User: An arginine stands out among the mostly nonpolar residues of a site on ThiS, a thiamine biosynthesis protein from Kocuria. How does this 94-residue minibinder sit against it?

Target: MTTDPTTTPPAPSPGPGTSSTPTATVNGSPVPVREGLTLRDMVSELTGRELTARGTSADGAPLGIAVAVDDAVVPRSLWATTPVTAGQGVEIVTAVQGG

Starting design: SMLRRITRAFDEPGMRERFVDLYMEWTGDEGPARRRRALRLYDALSRPLHLGLASARRWGNDYVVRIPRRRSTFYLVFEEVGGELDLVDVLEIR

The two are predicted to dock like this:
């Protein structure tokens, strides 16, 4: 009878993860984040609005948006320098229009 | 304390108009009814500030003041420039 031992198991290739897709949670949904992504960039991309370094609309129109990260409101003046990183919980809140 | 500084700044002449302008910007509404509401809110928020029923958090040169209300929470953002506090943002979050 042969005593042939089992050969090497199939080798998975776990090491190719140099390209991962880190995510933050935005209003409860996963959103991909990239290196250098700021709150200003995120708000601009989600709303289609161009924002100043102070977090105001570049066209001067009212913005009506607030952002909280991990349950702490972040001032608009800091959006351009506040990174969004994987695992953060971001809440984007819009003003409620009554008419 | 920082909250006392904030309360004094909120009471300064001109702050009422500044608050109203920022609140109207937040809502995106320029109507007179919204302006009257903004004036009432300025008066209504002054009381919890004087009673110490607010909290403040510093981020860089900014101070974020949180004032809980029955149906919403107000945030006032002050920026410190040259030792003085300027109101730069007003938010109402439900």
């Amino acid at each position: 009878m042969t005593t042939d031992p089992t050969t090497t198991p199939p080798a998975p290739s776990p090491g190719p993860g140099t390209s991962s897709t880190p995510t933050a949670t935005v209003n409860g949904s996963p959103v991909p984040v990239r290196e250098g992504l700021t709150l200003r960039d995120m708000v601009s991309e989600l709303t289609g609005r161009e924002l100043t370094a102070r977090g105001t609309s570049a066209d001067g129109a009212p913005l009506g948006i607030a952002v909280a990260v991990d349950d702490a409101v972040v001032p608009r003046s800091l959006w351009a320098t506040t990174p969004v990183t994987a695992g953060q919980g971001v809440e984007i809140v819009t003003a409620v229009q009554g008419g | 304390s920082m909250l006392r500084r904030i309360t004094r700044a909120f009471d300064e002449p001109g702050m009422r108009e500044r608050f109203v302008d920022l609140y109207m910007e937040w809502t995106g509404d320029e109507g007179p009814a919204r302006r009257r509401r903004a004036l009432r809110l300025y008066d209504a928020l002054s009381r919890p500030l004087h009673l110490g029923l607010a909290s403040a958090r510093r981020w860089g040169n900014d101070y974020v003041v949180r004032i809980p209300r029955r149906r919403s929470t107000f945030y006032l953002v002050f920026e410190e420039v040259g030792g003085e506090l300027d109101l730069v943002d007003v938010l109402e979050i439900r």

Advisor: Every structure and outcome here is a computed prediction, with no laboratory measurement behind it. That arginine, target Arg76, forms a salt bridge with binder Asp89. The binder's strands cover target Ala66, Val93 and the loop from Val73 to Pro75, while its second helix supplies Trp26. Each design is built from and compared with the best so far, the current lead, which at first is the starting design.

User: How would binding shift if the binder took on Trp26Met/Asp89Tyr/Arg94Val?

Advisor: It is predicted to weaken. In the current lead, Trp26 rests against target Gly64, Ile65, Ala66, Thr94 and Ala95, and Asp89 pairs with target Arg76, while the binder's loop residue Arg94 has no lasting partner. The variant cannot be placed reliably, so its contacts are unknown. Losing either the broad ring or the negative charge could be responsible.

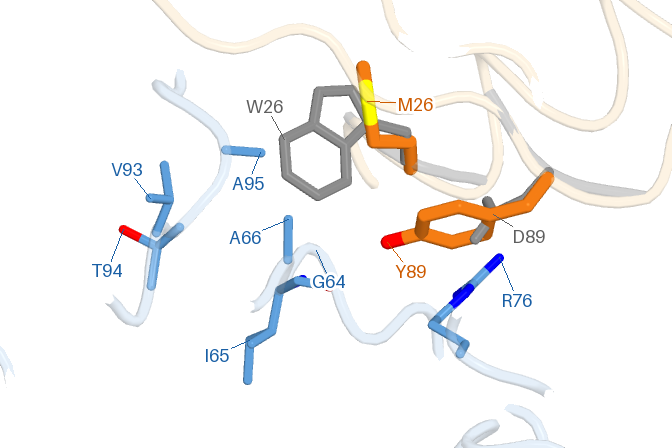
Trp26Met and Asp89Tyr laid onto the earlier pose, with old side chains gray, new ones orange and target residues, including Ala66 and Arg76, blue. The close-ups each come from a single predicted structure, whose polar contacts are dashed; the discussion ignores those that don't recur across predictions.

User: True or false: Glu25Gln would cost the binder some of its binding.

Advisor: True, a loss is predicted. Glu25, on the binder's second helix, only grazes target Pro62, Leu63, Gly64 and Arg76, and the variant's placement is uncertain. Glutamine is similar in size but neutral, which suggests that attraction to the arginine matters.

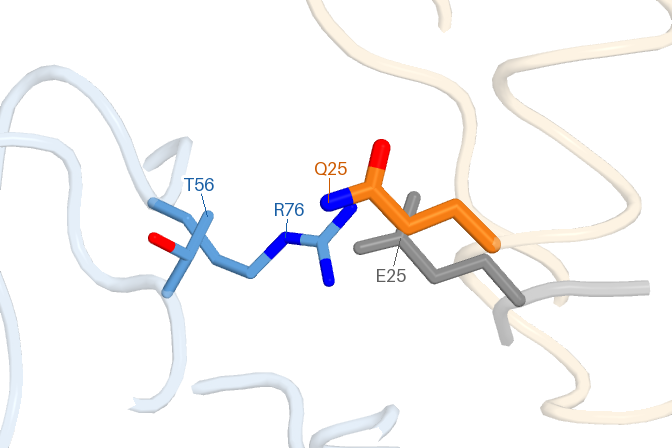
Glu25Gln with target Thr56 and Arg76.

User: How should Tyr75Ile/Val88Ala/Ile93Gln rank against the current lead?

Advisor: Below it in predicted binding. From the binder's strands, Tyr75 lies against target Val73, Ile93 meets target Val93, and Val88 brushes target Arg76. No dependable pose emerges afterward. Smaller or more polar side chains may cover the valines less well, but no single mutation can be blamed.

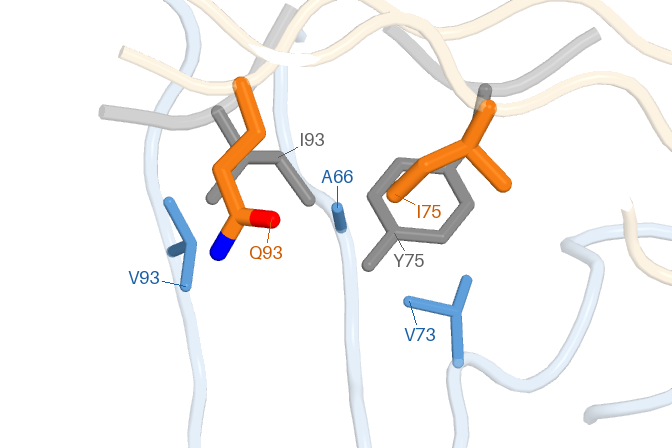
Ile93Gln and Tyr75Ile with target Ala66, Val73 and Val93.

User: What would Trp26Ile/Arg57Gln/Leu91Trp do to binding?

Advisor: Weaker binding is expected. The binder gives up its ring against target Gly64 to Ala66, changes Arg57, which skims target Ala72, and enlarges Leu91, which sits on target Ala66. This might leave a gap in one place and crowding in another, though the new arrangement is too uncertain to tell.

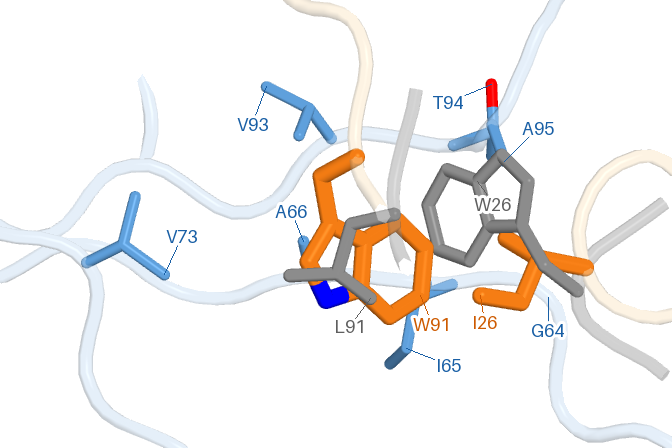
Trp26Ile and Leu91Trp with target Gly64, Ala66, Val73 and Val93.

User: True or false: Glu25Lys would cost some binding.

Advisor: True, according to the prediction. A positive side chain replaces the binder's acid near target Arg76. Repulsion is plausible, although there is no trustworthy pose, and the glutamine result suggests that losing the acid is enough.

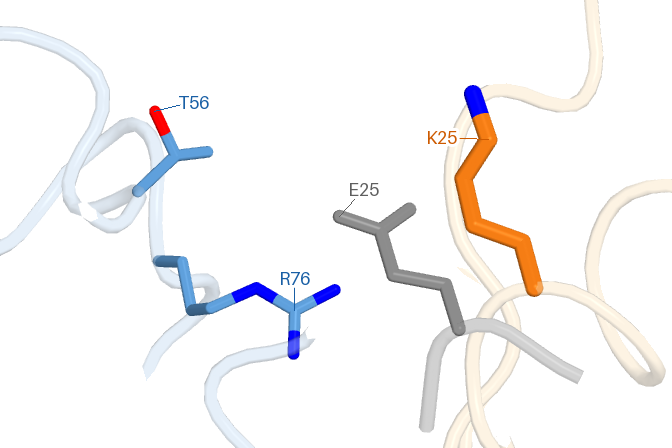
Glu25Lys with target Thr56 and Arg76.

User: Where should Glu25Asp rank?

Advisor: About level with the current lead in predicted binding, so Glu25 stays. The model cannot say whether the shorter side chain keeps the light contact with target Arg76. Still, aspartate preserves the charge that glutamine and lysine remove, so charge seems to matter more than length.

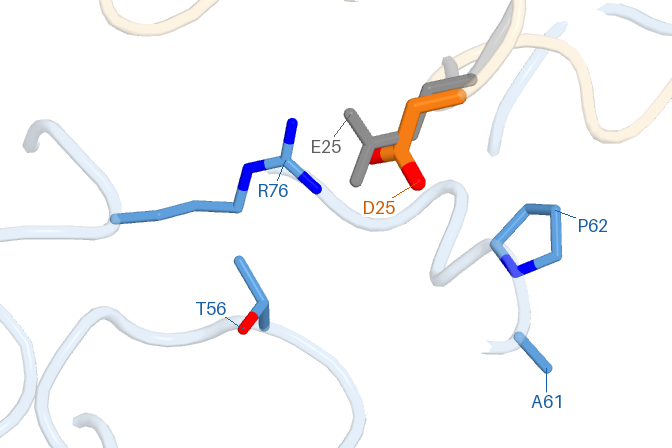
Glu25Asp with target Thr56, Ala61, Pro62 and Arg76.

User: How would binding respond to Glu25Val/Trp26Met/Trp59Phe?

Advisor: It is predicted to fall. The binder loses the acid near target Arg76 and the ring against target Gly64 to Ala66. It also shrinks Trp59, which reaches from its first strand to target Val74, Pro75 and Leu78. With the mutations combined and the pose unresolved, their shares cannot be separated.

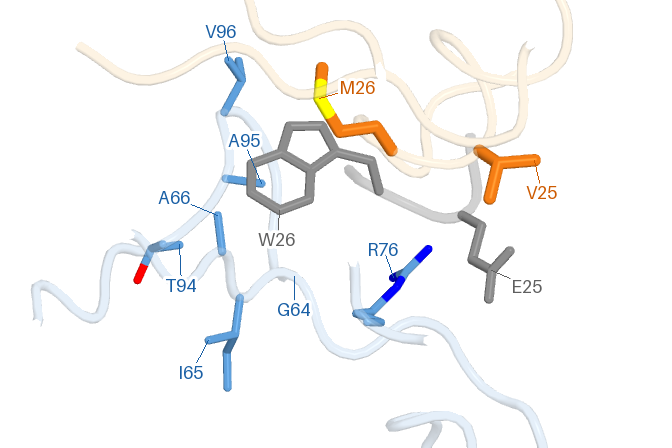
Trp26Met and Glu25Val with target Gly64, Ala66, Arg76 and Ala95.

User: True or false: Trp26Met alone would cost binding.

Advisor: True, computed binding drops. Methionine is hydrophobic, but slim and flexible. Its contacts are uncertain, yet it probably cannot match the flat tryptophan surface that spans target Gly64 to Ala66 and Thr94 to Ala95.

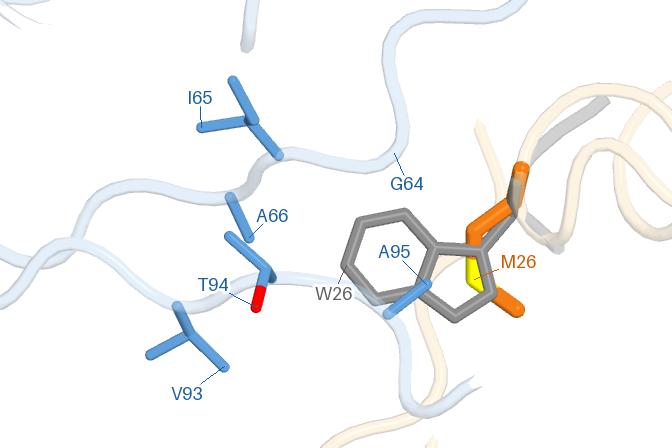
Trp26Met laid onto the earlier pose, with target Gly64 to Ala66 and Val93 to Ala95.

User: How should Glu25Ile rank against the current lead?

Advisor: Below it, by prediction. A hydrophobic side chain replaces the acid that grazes target Arg76, and the binder finds no clear placement. This again fits a preference for negative charge there.

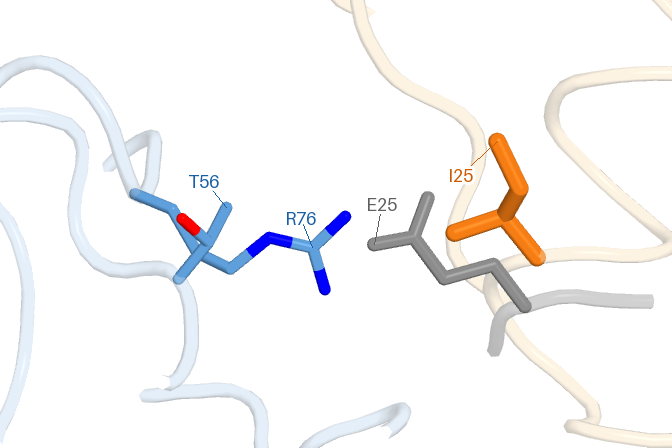
Glu25Ile with target Thr56 and Arg76.

User: How would binding shift with Trp26Ala?

Advisor: It is expected to weaken. Only a methyl group remains where the binder's ring lies across target Gly64 to Ala66 and Thr94 to Ala95. The resulting pose is unreliable, but so small a side chain could hardly cover that surface.

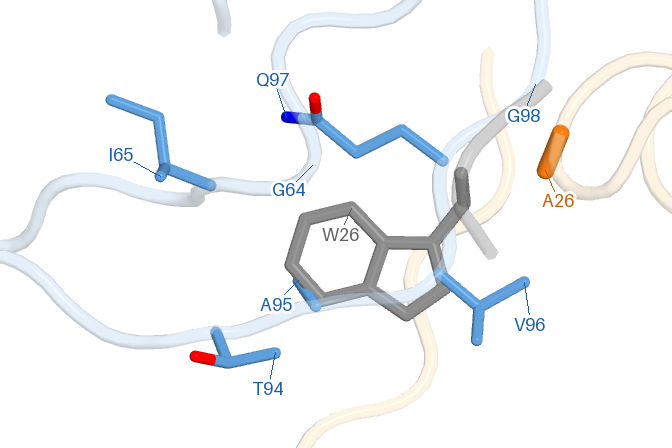
Trp26Ala with target Gly64, Ile65 and Thr94 to Gly98.

User: True or false: Leu91Ile would cost the binder some binding.

Advisor: False; a large gain is predicted, and this design becomes the current lead. On the binder's fourth strand, isoleucine rests on target Ala66 just as leucine does, and binder Val64 now also reaches target Val73. Isoleucine branches close to the backbone and suits strands, so it may seat the sheet better. The small change in contacts does not fully explain so large a gain.

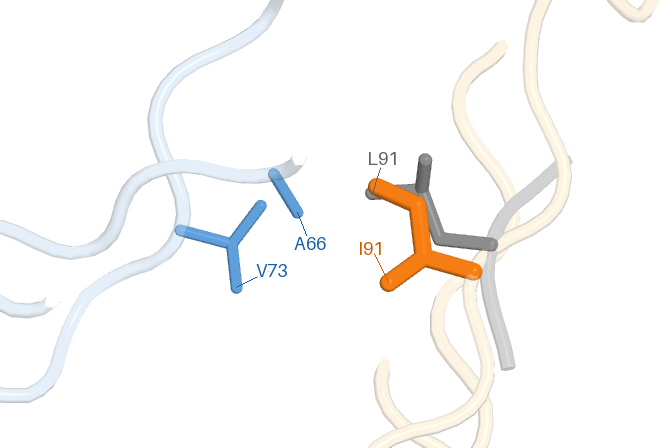
Leu91Ile with target Ala66 and Val73.

User: Where should Trp26Phe rank?

Advisor: Far below the current lead in modelled binding. Tryptophan's contacts with target Gly64 to Ala66 and Thr94 to Ala95 give way to an uncertain pose. An aromatic ring alone is apparently insufficient, and since every replacement tried is smaller, the patch may need tryptophan's full breadth.

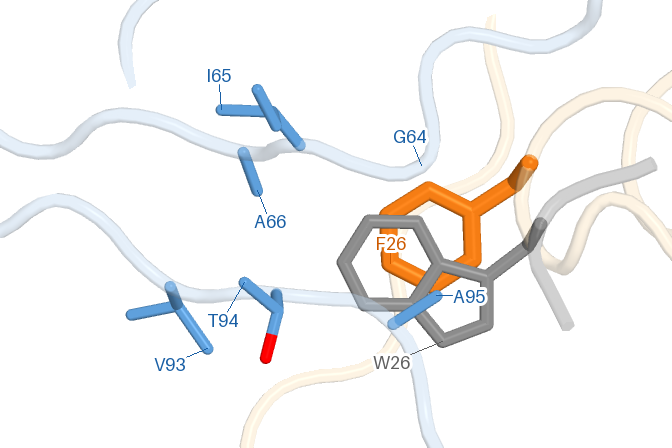
Trp26Phe with target Gly64 to Ala66 and Val93 to Ala95.

User: What would Asp89Glu do to binding?

Advisor: Binding is predicted to strengthen, and the mutation joins Ile91 in the current lead. From the binder's fourth strand, glutamate keeps the salt bridge to target Arg76, while also lying against that residue and hydrogen bonding to its backbone. The extra methylene probably provides the reach.

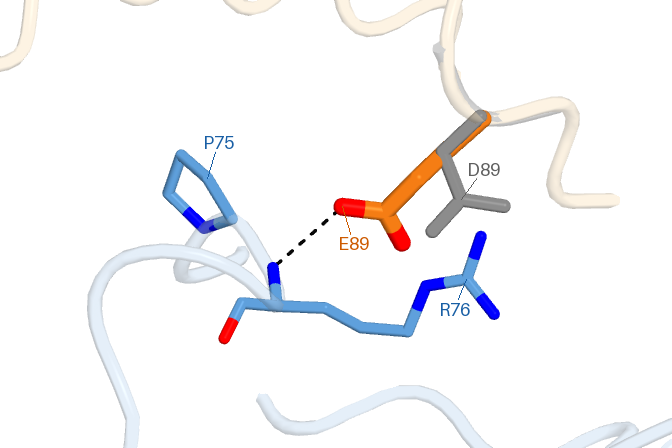
Asp89Glu with target Pro75 and Arg76.

User: True or false: Arg34His would cost some binding.

Advisor: False; predicted binding is about the same, and the mutation is not carried forward. Arg34, on the binder's third helix, hydrogen bonds to the backbone of target Gly99, whereas histidine has no consistent contact. That glycine ends the target chain and may be too mobile to offer much.

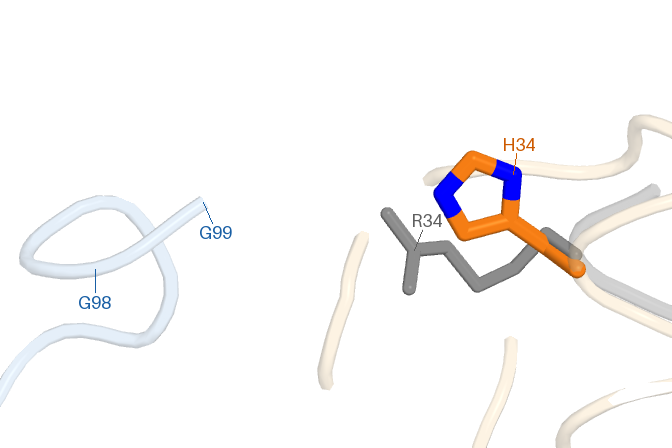
Arg34His with target Gly98 and Gly99.

User: How should Arg37Lys/Val77Leu/Glu89Asp rank against the current lead?

Advisor: Far below it in the prediction. Binder Asp89 keeps only the salt bridge to target Arg76, and Lys37 loses the arginine's faint touch on target Gly99. Leu77, on the binder's third strand, still meets target Pro75, but binder Val64 parts from target Val73. Undoing Asp89Glu probably contributes, given its effect alone. The bulkier leucine might also disturb the sheet's fit, though no design isolates it.

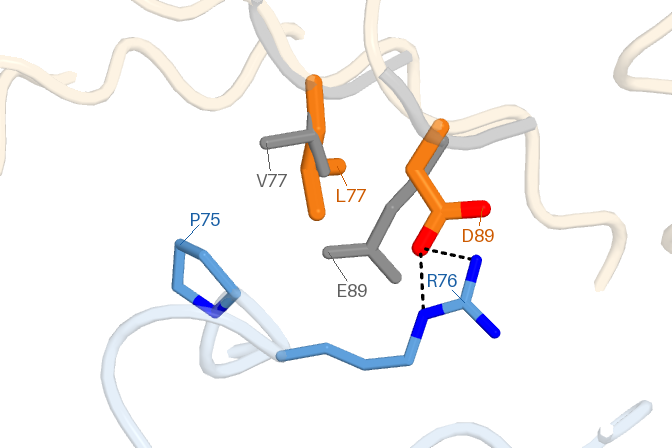
Glu89Asp and Val77Leu with target Pro75 and Arg76.

User: How would binding shift with Val64Ile/Tyr75Glu/Ile91Val?

Advisor: It is predicted to weaken greatly. In the current lead, Val64 touches target Val73 and Pro75, Tyr75 covers the same valine, and Ile91 meets target Ala66. The variant has no credible placement. A charge beside the valine could be costly, as could resizing the other side chains, and these effects cannot be told apart.

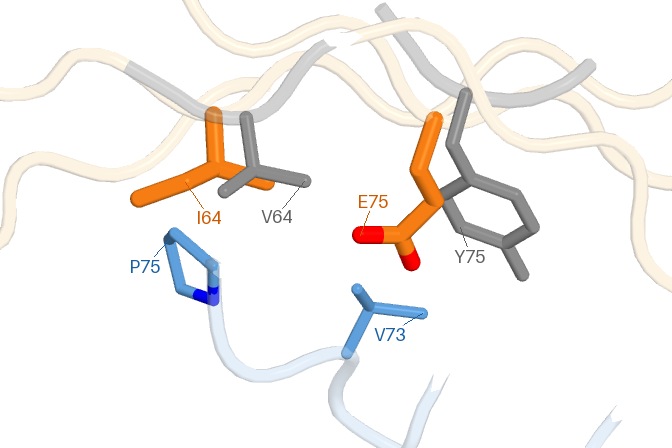
Val64Ile and Tyr75Glu with target Val73 and Pro75.

User: True or false: Thr27His/Ala56Leu/Trp59Phe would cost binding.

Advisor: False; it gains predicted binding, and all three mutations enter the current lead. Binder Phe59 keeps tryptophan's contacts with target Val74, Pro75 and Leu78 and adds target Val73, while binder Arg57 settles onto target Ala72. On the binder's second helix, His27 trades a backbone hydrogen bond to target Gln97 for glancing contact with target Ala95 and Val96. Binder position 56 has no regular partner before or after. The first strand may fit the target loop more closely, but the credit belongs to the set.

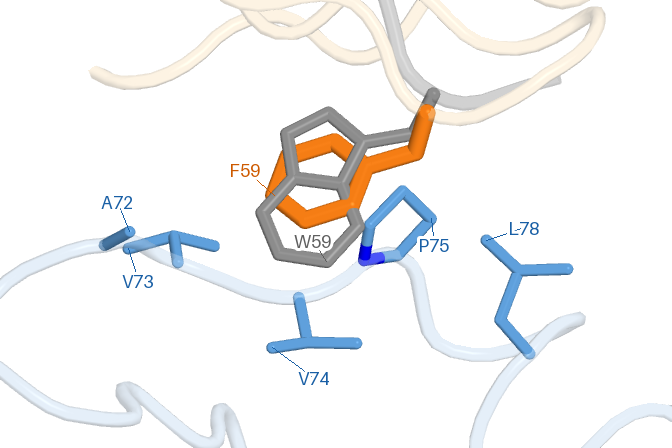
Trp59Phe with target Ala72 to Pro75 and Leu78.

User: Where should Phe59Tyr rank?

Advisor: Level with the current lead in computed binding, so Phe59 stays. Tyrosine hydrogen bonds to the backbone of target Val73 and still meets target Pro75 and Leu78, but loses the packing against target Val73 and Val74. The gain and loss seem to cancel.

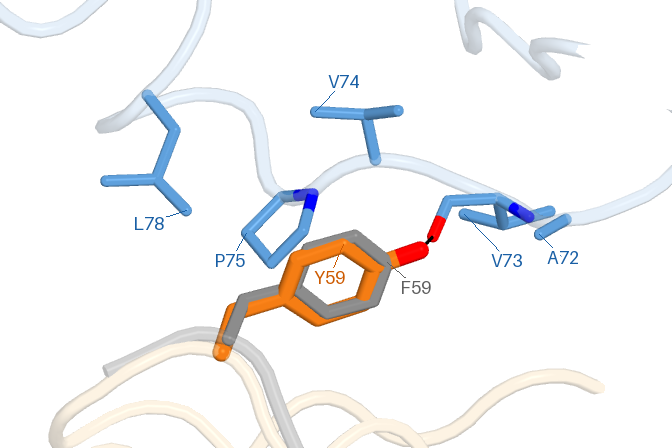
Phe59Tyr with target Ala72 to Pro75 and Leu78.

User: Which design ranks highest overall?

Advisor: The one carrying Thr27His/Ala56Leu/Trp59Phe/Asp89Glu/Leu91Ile. Its predicted binding is far better than the starting design's, and its interface is modelled with confidence.

Final design: SMLRRITRAFDEPGMRERFVDLYMEWHGDEGPARRRRALRLYDALSRPLHLGLASLRRFGNDYVVRIPRRRSTFYLVFEEVGGELDLVEVIEIR

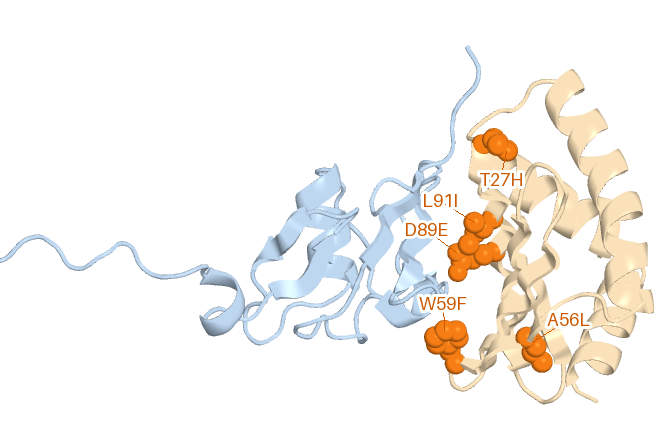
The whole final complex, with the target pale blue, the binder pale orange and side chains that differ from the start as orange spheres.

User: What does this target want from a binder?

Advisor: The predictions favor tryptophan at binder position 26, spread across target Gly64 to Ala66 and Thr94 to Ala95, and isoleucine at binder position 91 against target Ala66. They also favor acids around target Arg76, with glutamate at binder position 89 and either acid at 25. In the final model, binder Glu25 makes the salt bridge, while Glu89 lies against the arginine and hydrogen bonds to its backbone.

The target loop from Val73 to Pro75 is covered by binder Val64, Tyr75, Val77 and a ring at 59, where phenylalanine and tyrosine do about equally well. Binder Ile93 meets target Val93. The evidence for the valines, Tyr75 and Ile93 comes only from combined mutations. Binder Asp62 and Glu79 make polar links to target Ser77 and Arg54, respectively, but their importance is untested.

The predictions argue against shrinking binder Trp26, removing the negative charge at 25 or shortening Glu89, and, less certainly, against putting polar or charged side chains where the binder's sheet covers the target's valines.